The binder covers a patch of a Bacteroidales anti-sigma factor antagonist where a helix lies alongside a short strand and several loops. This surface mixes charged side chains with nonpolar ones, and the binder is an antibody Fv.

Target sequence: MTMVIKLQEKEGIKIARLAELSRFTLSITEEIKNELKPLLSIPKTKLILDLEDITFIDSSGIGCIISLVKTAKSNDSTFKICCLNKDVATVFDLLHLQMILDIYPDVEAGIQSFRE

Starting design: VH: QVQLQQSGPRLVRPSQTLSLTCAISGDSVSSSRNDWNWIRQSPSRGLEWLGYTYYRSSWNNDYAVSVKSRITVNPDTSRNQFTLQLNSVTPEDTALYYCAREDRTRGFDYWGQGTLVTVSS VL: QSALTQPASVSGSPGQSITISCTGTSSAKLLHKHFSWYQQHPDKAPKVLLYYVKYRASGVSSRFSGSKSGNTASLTISGLQAEDQADYHCSSATPKKLDVFGGGTKLTVL

This is the structural model for those sequences.
């Protein structure tokens, strides 16, 4: 649909990659919410957000991720994140987001986490 | 298959500049996925991270505080390699020098063969 | 002094399990999940064993496992074998994106 989100499915798990985009900021948050919130609103949806190409995130991007977490919890869906580089991981650690987010080193580790 | 091949002189006199090169095959130095590092090892200090170069919309560097005033790490996209320059060396810079690729989450997953550099007169 | 502390040496007999610790100092903030372990045999470059605390690199035996509690990461080697005799290094990164290594641990297999 858009240049921002490439959506795949593997083993009943939806994998959303923010492709060809390095900055997760206000300019894209509405598009991300419009694409991913409907998926998470379907009960028992399994979604991994792949941040492989993202090298920068600000408060708007963080707010978007938190909104997706809330949507998933409200609908008995599971939302996970993978592929944080050091710049993004630094922001997550500073804000203690690892306390509320399930974060994995890559997509395969994220998929594996659903098999337990 | 990713491989890192090091080259450069093995003997450097005090006060001179140590220069080493790391040639990359199987990957691109300009890949935004990976950071390109220099690490050294000595009996007294163990492994010591020195710094890296990486591409994020533009070229960037970060360096260890201990060498920040003397170090430069440069990419060379035309030759698909990156270099270490360490200025004003002393015998304390004698070490086995490695280049290494750093993946965003998988650590230093590929290493060069190592170059033992001796700093003495 | 390193921001990561490892024991200088550990030893074990074949078939035993051993654990090597890697502890961040209280003065060094380290990224929560950026802990890696490297094996280094004599005269060879280090080779990544574990990354992101507990995930094994390709080709690494399931005898190698990792965990983290608070500021301490642990490498456990079960079913110890003679070829496990090597130096073991941990690494992490600071919030300013600077990589750091522990002092290294020499494992002797008796």
């Amino acid at each position: 649909m858009t240049m921002v989100i490439k959506l795949q499915e593997k083993e009943g798990i939806k994998i959303a990659r923010l492709a060809e985009l390095s900055r997760f900021t206000l300019s894209i948050t509405e598009e991300i919410k419009n694409e991913l919130k409907p998926l998470l609103s379907i009960p028992k949806t399994k979604l991994i957000l792949d941040l492989e190409d993202i090298t920068f995130i600000d408060s708007s991007g963080i707010g978007c991720i938190i909104s997706l977490v809330k949507t998933a919890k409200s609908n008995d869906s599971t939302f996970k994140i993978c592929c944080l580089n050091k710049d993004v991981a630094t922001v997550f650690d500073l804000l203690h987001l690892q306390m509320i987010l399930d974060i994995y080193p890559d997509v395969e580790a994220g998929i594996q986490s659903f098999r337990e | 298959q990713v491989q890192l091949q090091q080259s450069g002189p093995r003997l450097v006199r005090p006060s001179q500049t140590l220069s080493l090169t790391c040639a990359i095959s199987g990957d691109s130095v300009s890949s935004s996925r990976n950071d390109w590092n220099w690490i050294r090892q000595s009996p007294s200090r163990g492994l010591e991270w020195l710094g890296y170069t990486y591409y994020r919309s533009s070229w960037n560097n970060d360096y260890a505080v201990s060498v920040k005033s003397r170090i430069t790490v440069n990419p060379d996209t035309s030759r698909n390699q990156f270099t270490l320059q360490l200025n004003s060396v002393t015998p304390e810079d004698t070490a086995l020098y490695y280049c290494a690729r750093e993946d965003r989450t998988r650590g230093f997953d590929y290493w060069g063969q190592g170059t033992l550099v001796t700093v003495s007169s | 002094q390193s921001a990561l502390t490892q024991p200088a040496s550990v030893s074990g007999s074949p078939g035993q399990s051993i654990t090597i610790s890697c502890t961040g100092t209280s003065s060094a903030k380290l990224l929560h999940k950026h802990f890696s372990w490297y094996q280094q045999h004599p005269d060879k470059a280090p080779k990544v064993l574990l990354y992101y605390v507990k995930y094994r690199a390709s080709g690494v035996s399931s005898r190698f496992s990792g965990s983290k509690s608070g500021n301490t990461a642990s490498l456990t080697i079960s079913g110890l074998q003679a070829e496990d005799q090597a130096d073991y290094h941990c690494s992490s990164a600071t919030p300013k994106k600077l990589d750091v290594f522990g002092g290294g641990t020499k494992l002797t297999v008796l």

The structures are computed, and every outcome rests on a prediction about the interface rather than a measured affinity. Binder residues carry H: or L: for the heavy or light chain and are numbered sequentially along each; target residues have no prefix. Each step makes one change to the template, the best design so far.

## Step 1: L:Pro95

What happens when we change L:proline 95 to leucine in CDR-L3? Predicted binding is greatly improved, and this becomes the template. A backbone hydrogen bond to Thr90 gives way to glancing contacts with Thr90, Asp93 and Leu94, while L:Leu31 gains packing against Ala89. These modest contacts hardly explain the gain; freeing the backbone from proline's ring may help the loop settle.

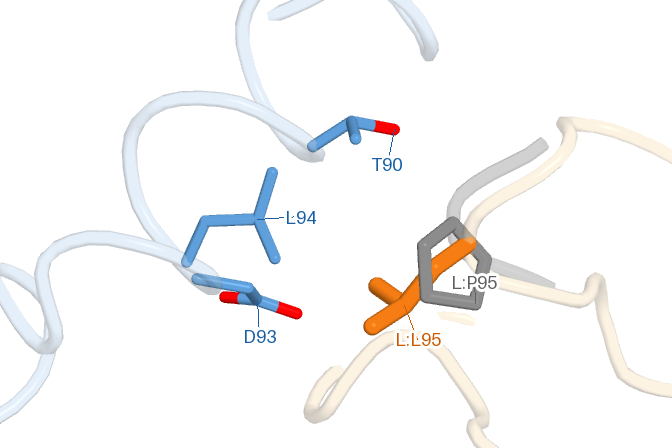
L:proline 95 (gray) to leucine (orange), with the target's Thr90, Asp93 and Leu94 in blue. Dashes in these pictures mark polar contacts in a single prediction; only those that persist from model to model count as bonds in the text.

## Step 2: L:Lys97

In the same loop, what about L:lysine 97 to glycine? The variant is predicted to bind worse, so the template stays. Lysine rests against Lys86 and Asp87 and forms a salt bridge with the latter. Glycine offers a backbone hydrogen bond to Lys86, and L:Leu31 and L:Leu95 gain contacts, but these apparently cannot replace the side chain's packing.

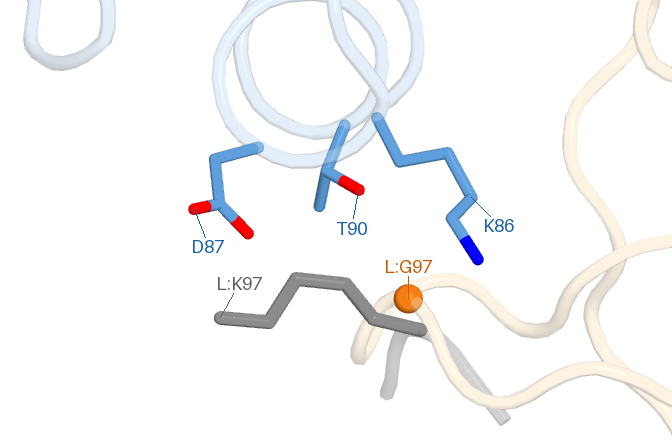
L:lysine 97 to glycine, beside Lys86, Asp87 and Thr90.

## Step 3: L:Tyr52

How does L:tyrosine 52 to leucine fare in CDR-L2? Predicted binding is sharply reduced, and we keep tyrosine. Its ring lies against Tyr104 and Pro105, whereas the leucine variant cannot be placed reliably on the target. A flat aromatic face probably suits these two rings better than a branched chain does.

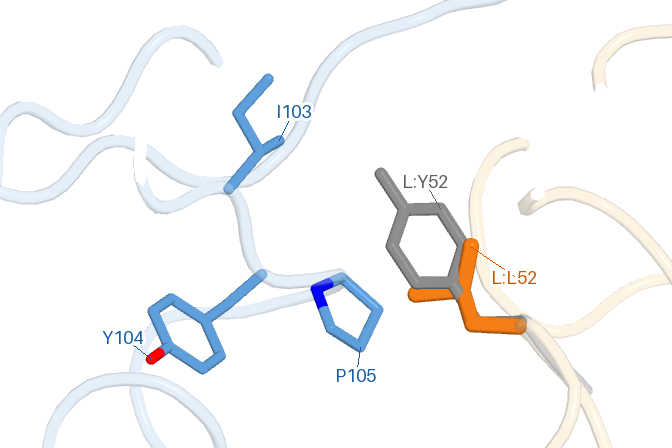
L:tyrosine 52 to leucine, laid onto the template's pose near Ile103, Tyr104 and Pro105.

## Step 4: L:Tyr55

And L:tyrosine 55 to isoleucine, further along that loop? This is a far poorer predicted binder and is set aside. Tyrosine covers Pro105 and Ala109; with isoleucine, no trustworthy arrangement of the complex emerges. Aromatic rings often stack well on proline, which may be what is lost.

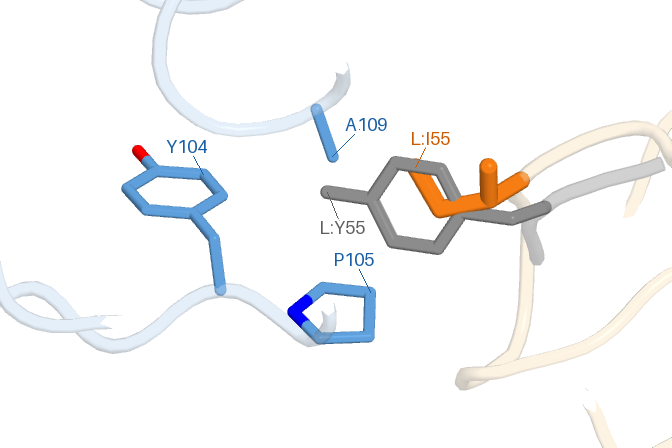
L:tyrosine 55 to isoleucine, with Tyr104, Pro105 and Ala109.

## Step 5: H:Thr105

What would you expect from H:threonine 105 to valine in CDR-H3? The change is predicted to be strongly deleterious, so threonine stays. It touches Pro105 and hydrogen-bonds to that residue's backbone, while the valine variant's placement is uncertain. Valine has nearly the same shape but no hydroxyl, suggesting that the hydrogen bond matters.

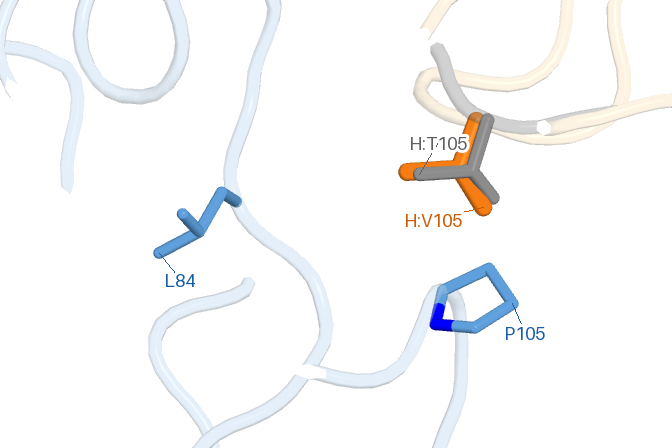
H:threonine 105 to valine, near Leu84 and Pro105.

## Step 6: L:Asp99

Back in CDR-L3, what follows from L:aspartate 99 to asparagine? The modelled interaction gets stronger, and the change joins the template. A salt bridge with Lys86 becomes a hydrogen bond, and L:Leu31 now also leans on that lysine. Since H:Glu102 already pairs with Lys86, a compact neutral partner may serve better than a second acid, which is costly to strip of water.

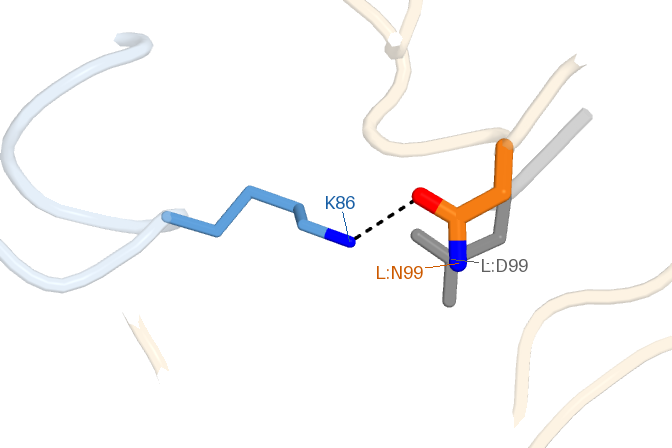
L:aspartate 99 to asparagine, beside Lys86.

## Step 7: L:Leu31

How does CDR-L1 respond to L:leucine 31 to phenylalanine? Predicted binding is reduced, and leucine remains. Phenylalanine keeps leucine's contacts with Lys86, Ala89 and Thr90 and adds Asp93, but L:Lys97 loses its packing against Asp87. The larger ring may unsettle the neighbouring fit along the helix.

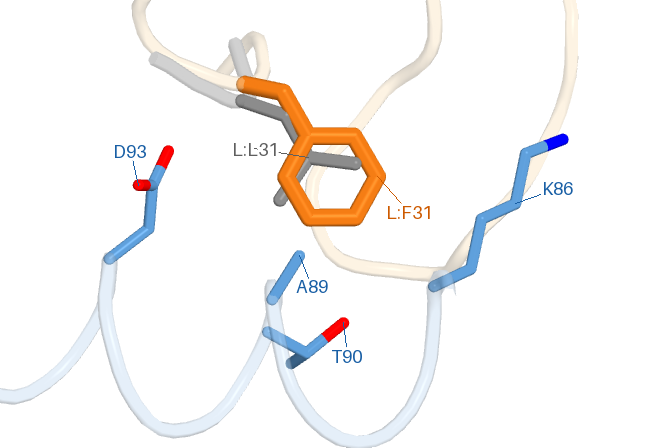
L:leucine 31 to phenylalanine, with Lys86, Ala89, Thr90 and Asp93.

## Step 8: L:Leu30

Next door, what does L:leucine 30 to valine do? Predicted binding is essentially unchanged, and the template stands. Either side chain only grazes Asp93, which probably makes its length unimportant. Elsewhere L:Ala93 gains contact with Lys86, while L:Leu31 eases off Lys86 and L:Leu95 off Asp93.

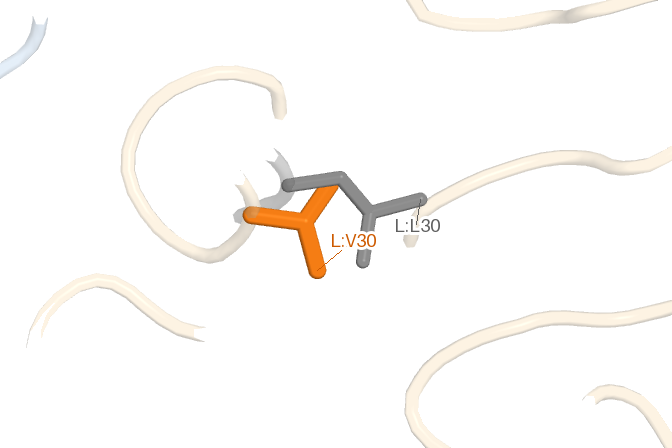
L:leucine 30 to valine, with no target residue close enough to draw.

## Step 9: H:Tyr52

Suppose we change H:tyrosine 52 to tryptophan in CDR-H2? The result is a poorer predicted binder, which we leave behind. Tryptophan presses against Lys86, which tyrosine only brushes, and H:Arg106 gains packing with Asp106. However, H:Thr105 loses its packing with Pro105, so the added bulk may disturb CDR-H3.

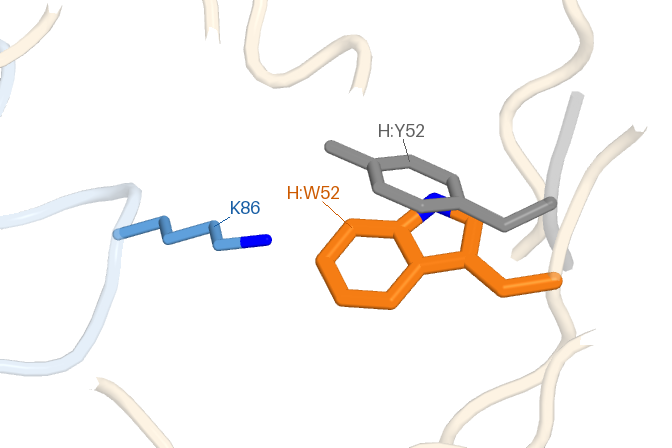
H:tyrosine 52 to tryptophan, next to Lys86.

## Step 10: H:Arg104

What comes of H:arginine 104 to glutamine in CDR-H3? This variant is predicted to bind better and becomes the template. Arginine hydrogen-bonds to the backbones of Glu52 and Cys83 and lies against Glu52 and Asn85. Glutamine keeps the Asn85 contact and bonds to the backbone of Lys86. Meanwhile H:Arg33 gains packing with Glu52 and a salt bridge with Asp53, despite approaching the like-charged Arg17. Removing one arginine perhaps lets the other engage this acidic loop more fully.

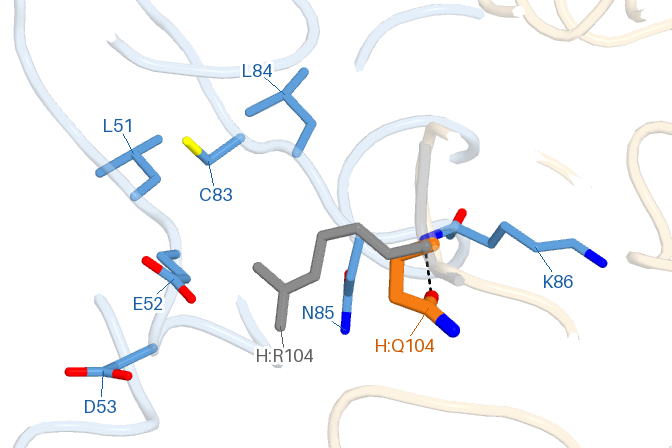
H:arginine 104 to glutamine, among Glu52, Asp53, Cys83, Asn85 and Lys86.

## Step 11: L:Tyr52

Returning to CDR-L2, how about L:tyrosine 52 to aspartate? The modelled interaction gets much weaker, so tyrosine stays. Aspartate retains Pro105 but loses Tyr104. Although L:Tyr51 gains a hydrogen bond to Asp106, H:Arg33 loses its bridge to Asp53 and L:His34 its contact with Lys86. A short, charged group seems a poor substitute for the ring's broad surface.

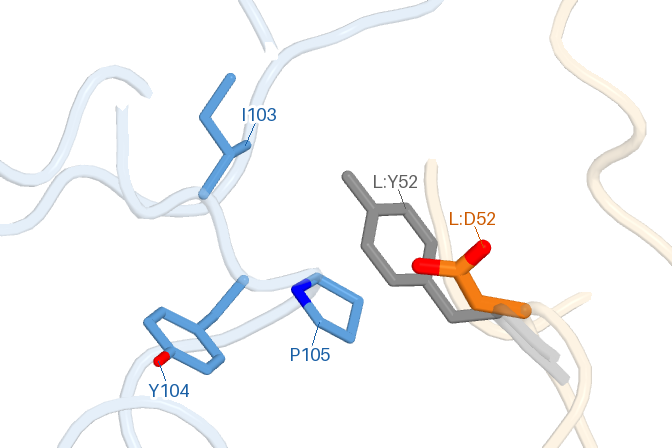
L:tyrosine 52 to aspartate, facing Ile103, Tyr104 and Pro105.

## Step 12: L:Asn99

Where does L:asparagine 99 to tyrosine in CDR-L3 take us? Predicted binding is greatly reduced, and we retain asparagine. Tyrosine still hydrogen-bonds to Lys86 and adds packing there, yet L:Leu95 parts from Leu94 and H:Arg33 from Asp53. The ring may be too large to fit without shifting the interface.

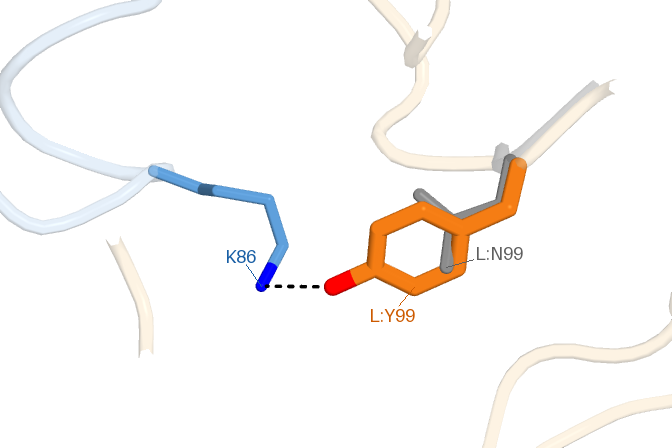
L:asparagine 99 to tyrosine, alongside Lys86.

## Step 13: H:Arg106

What is the effect of H:arginine 106 to threonine in CDR-H3? The variant is predicted to bind far worse and is dropped. Arginine forms a salt bridge with Asp106, whereas threonine makes no lasting target contact; L:His34 also loses touch with Lys86. Reach and positive charge probably both count here.

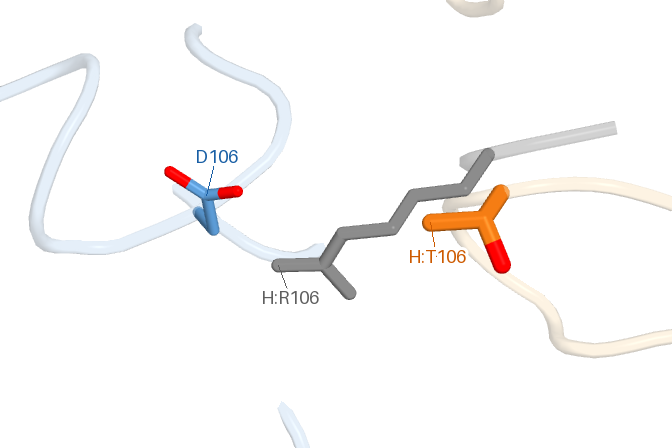
H:arginine 106 to threonine, with Asp106.

## Step 14: L:His34

How would you judge L:histidine 34 to tyrosine in CDR-L1? It is predicted to be neutral, and the template keeps histidine. Both rings sit against Lys86, so either seems adequate, although L:Leu95 loses its packing with Leu94.

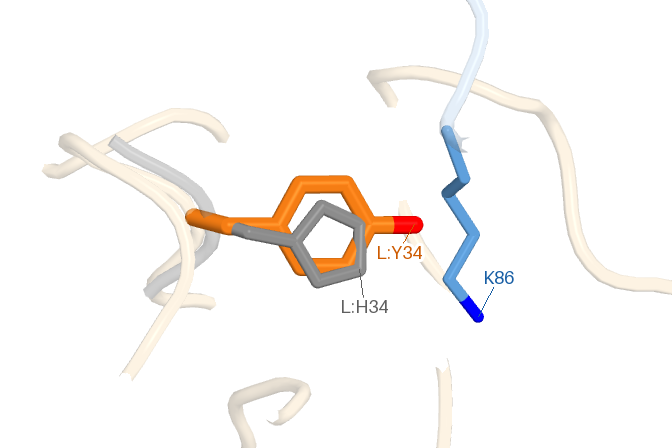
L:histidine 34 to tyrosine, near Lys86.

## Step 15: L:Lys97

What if we change L:lysine 97 to leucine in CDR-L3? Predicted binding stays about the same, and lysine remains. Leucine gives up the salt bridge but still lies against Lys86 and Asp87, and it adds Thr90. Taken with the glycine result, this suggests that packing matters more here than charge.

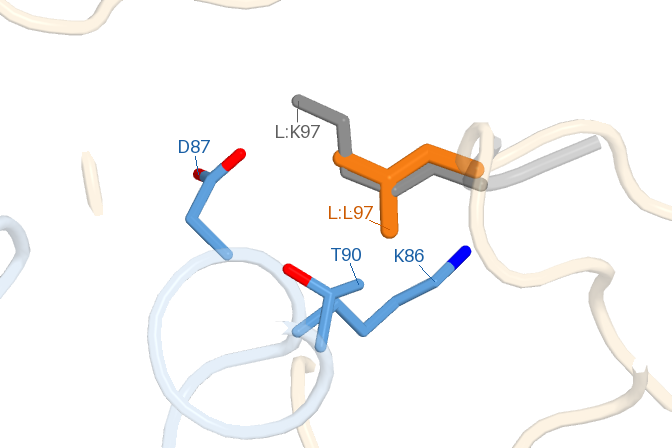
L:lysine 97 to leucine, with Lys86, Asp87 and Thr90.

## Step 16: L:Tyr52

And what of L:tyrosine 52 to arginine in CDR-L2? It is predicted to be highly deleterious, so the template holds. Arginine keeps Pro105 and hydrogen-bonds to the backbone of Leu84, but loses Tyr104. Packing by H:Arg33, L:His34 and L:Leu95 also falls away. As with leucine and aspartate, the missing aromatic ring is the likely cause.

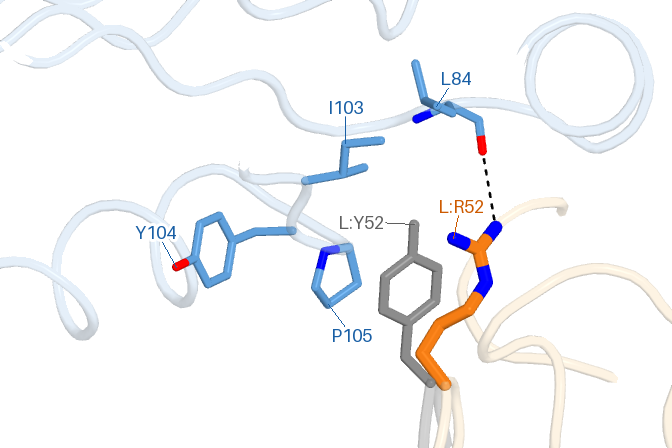
L:tyrosine 52 to arginine, beside Leu84, Ile103, Tyr104 and Pro105.

## What does this target want?

The best design combines L:proline 95 to leucine, L:aspartate 99 to asparagine and H:arginine 104 to glutamine, and is predicted to bind far better than the start.

Final design: VH: QVQLQQSGPRLVRPSQTLSLTCAISGDSVSSSRNDWNWIRQSPSRGLEWLGYTYYRSSWNNDYAVSVKSRITVNPDTSRNQFTLQLNSVTPEDTALYYCAREDQTRGFDYWGQGTLVTVSS VL: QSALTQPASVSGSPGQSITISCTGTSSAKLLHKHFSWYQQHPDKAPKVLLYYVKYRASGVSSRFSGSKSGNTASLTISGLQAEDQADYHCSSATLKKLNVFGGGTKLTVL

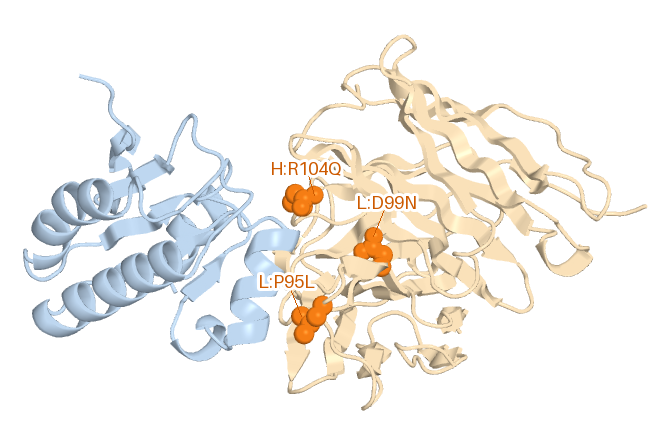
The final complex, with the target pale blue, the binder pale orange and side chains that differ from the start as orange spheres.

Around Pro105, the predictions favor aromatic rings at L:Tyr52 and L:Tyr55, a hydroxyl at H:Thr105, and the long, positive H:Arg106 opposite Asp106. Around Lys86, which keeps its salt bridge with H:Glu102, they favor neutral amides at L:Asn99 and H:Gln104, while H:Arg33 pairs with Glu52 and Asp53. Along the helix, they prefer leucine at L:31 and L:95, and a side chain long enough to pack at L:97, charged or not.

The predictions argue against replacing the CDR-L2 tyrosines, stripping L:97 to glycine, or enlarging L:31, L:99 or H:52, where bigger rings add local contacts but cost others and weaken the modelled interaction.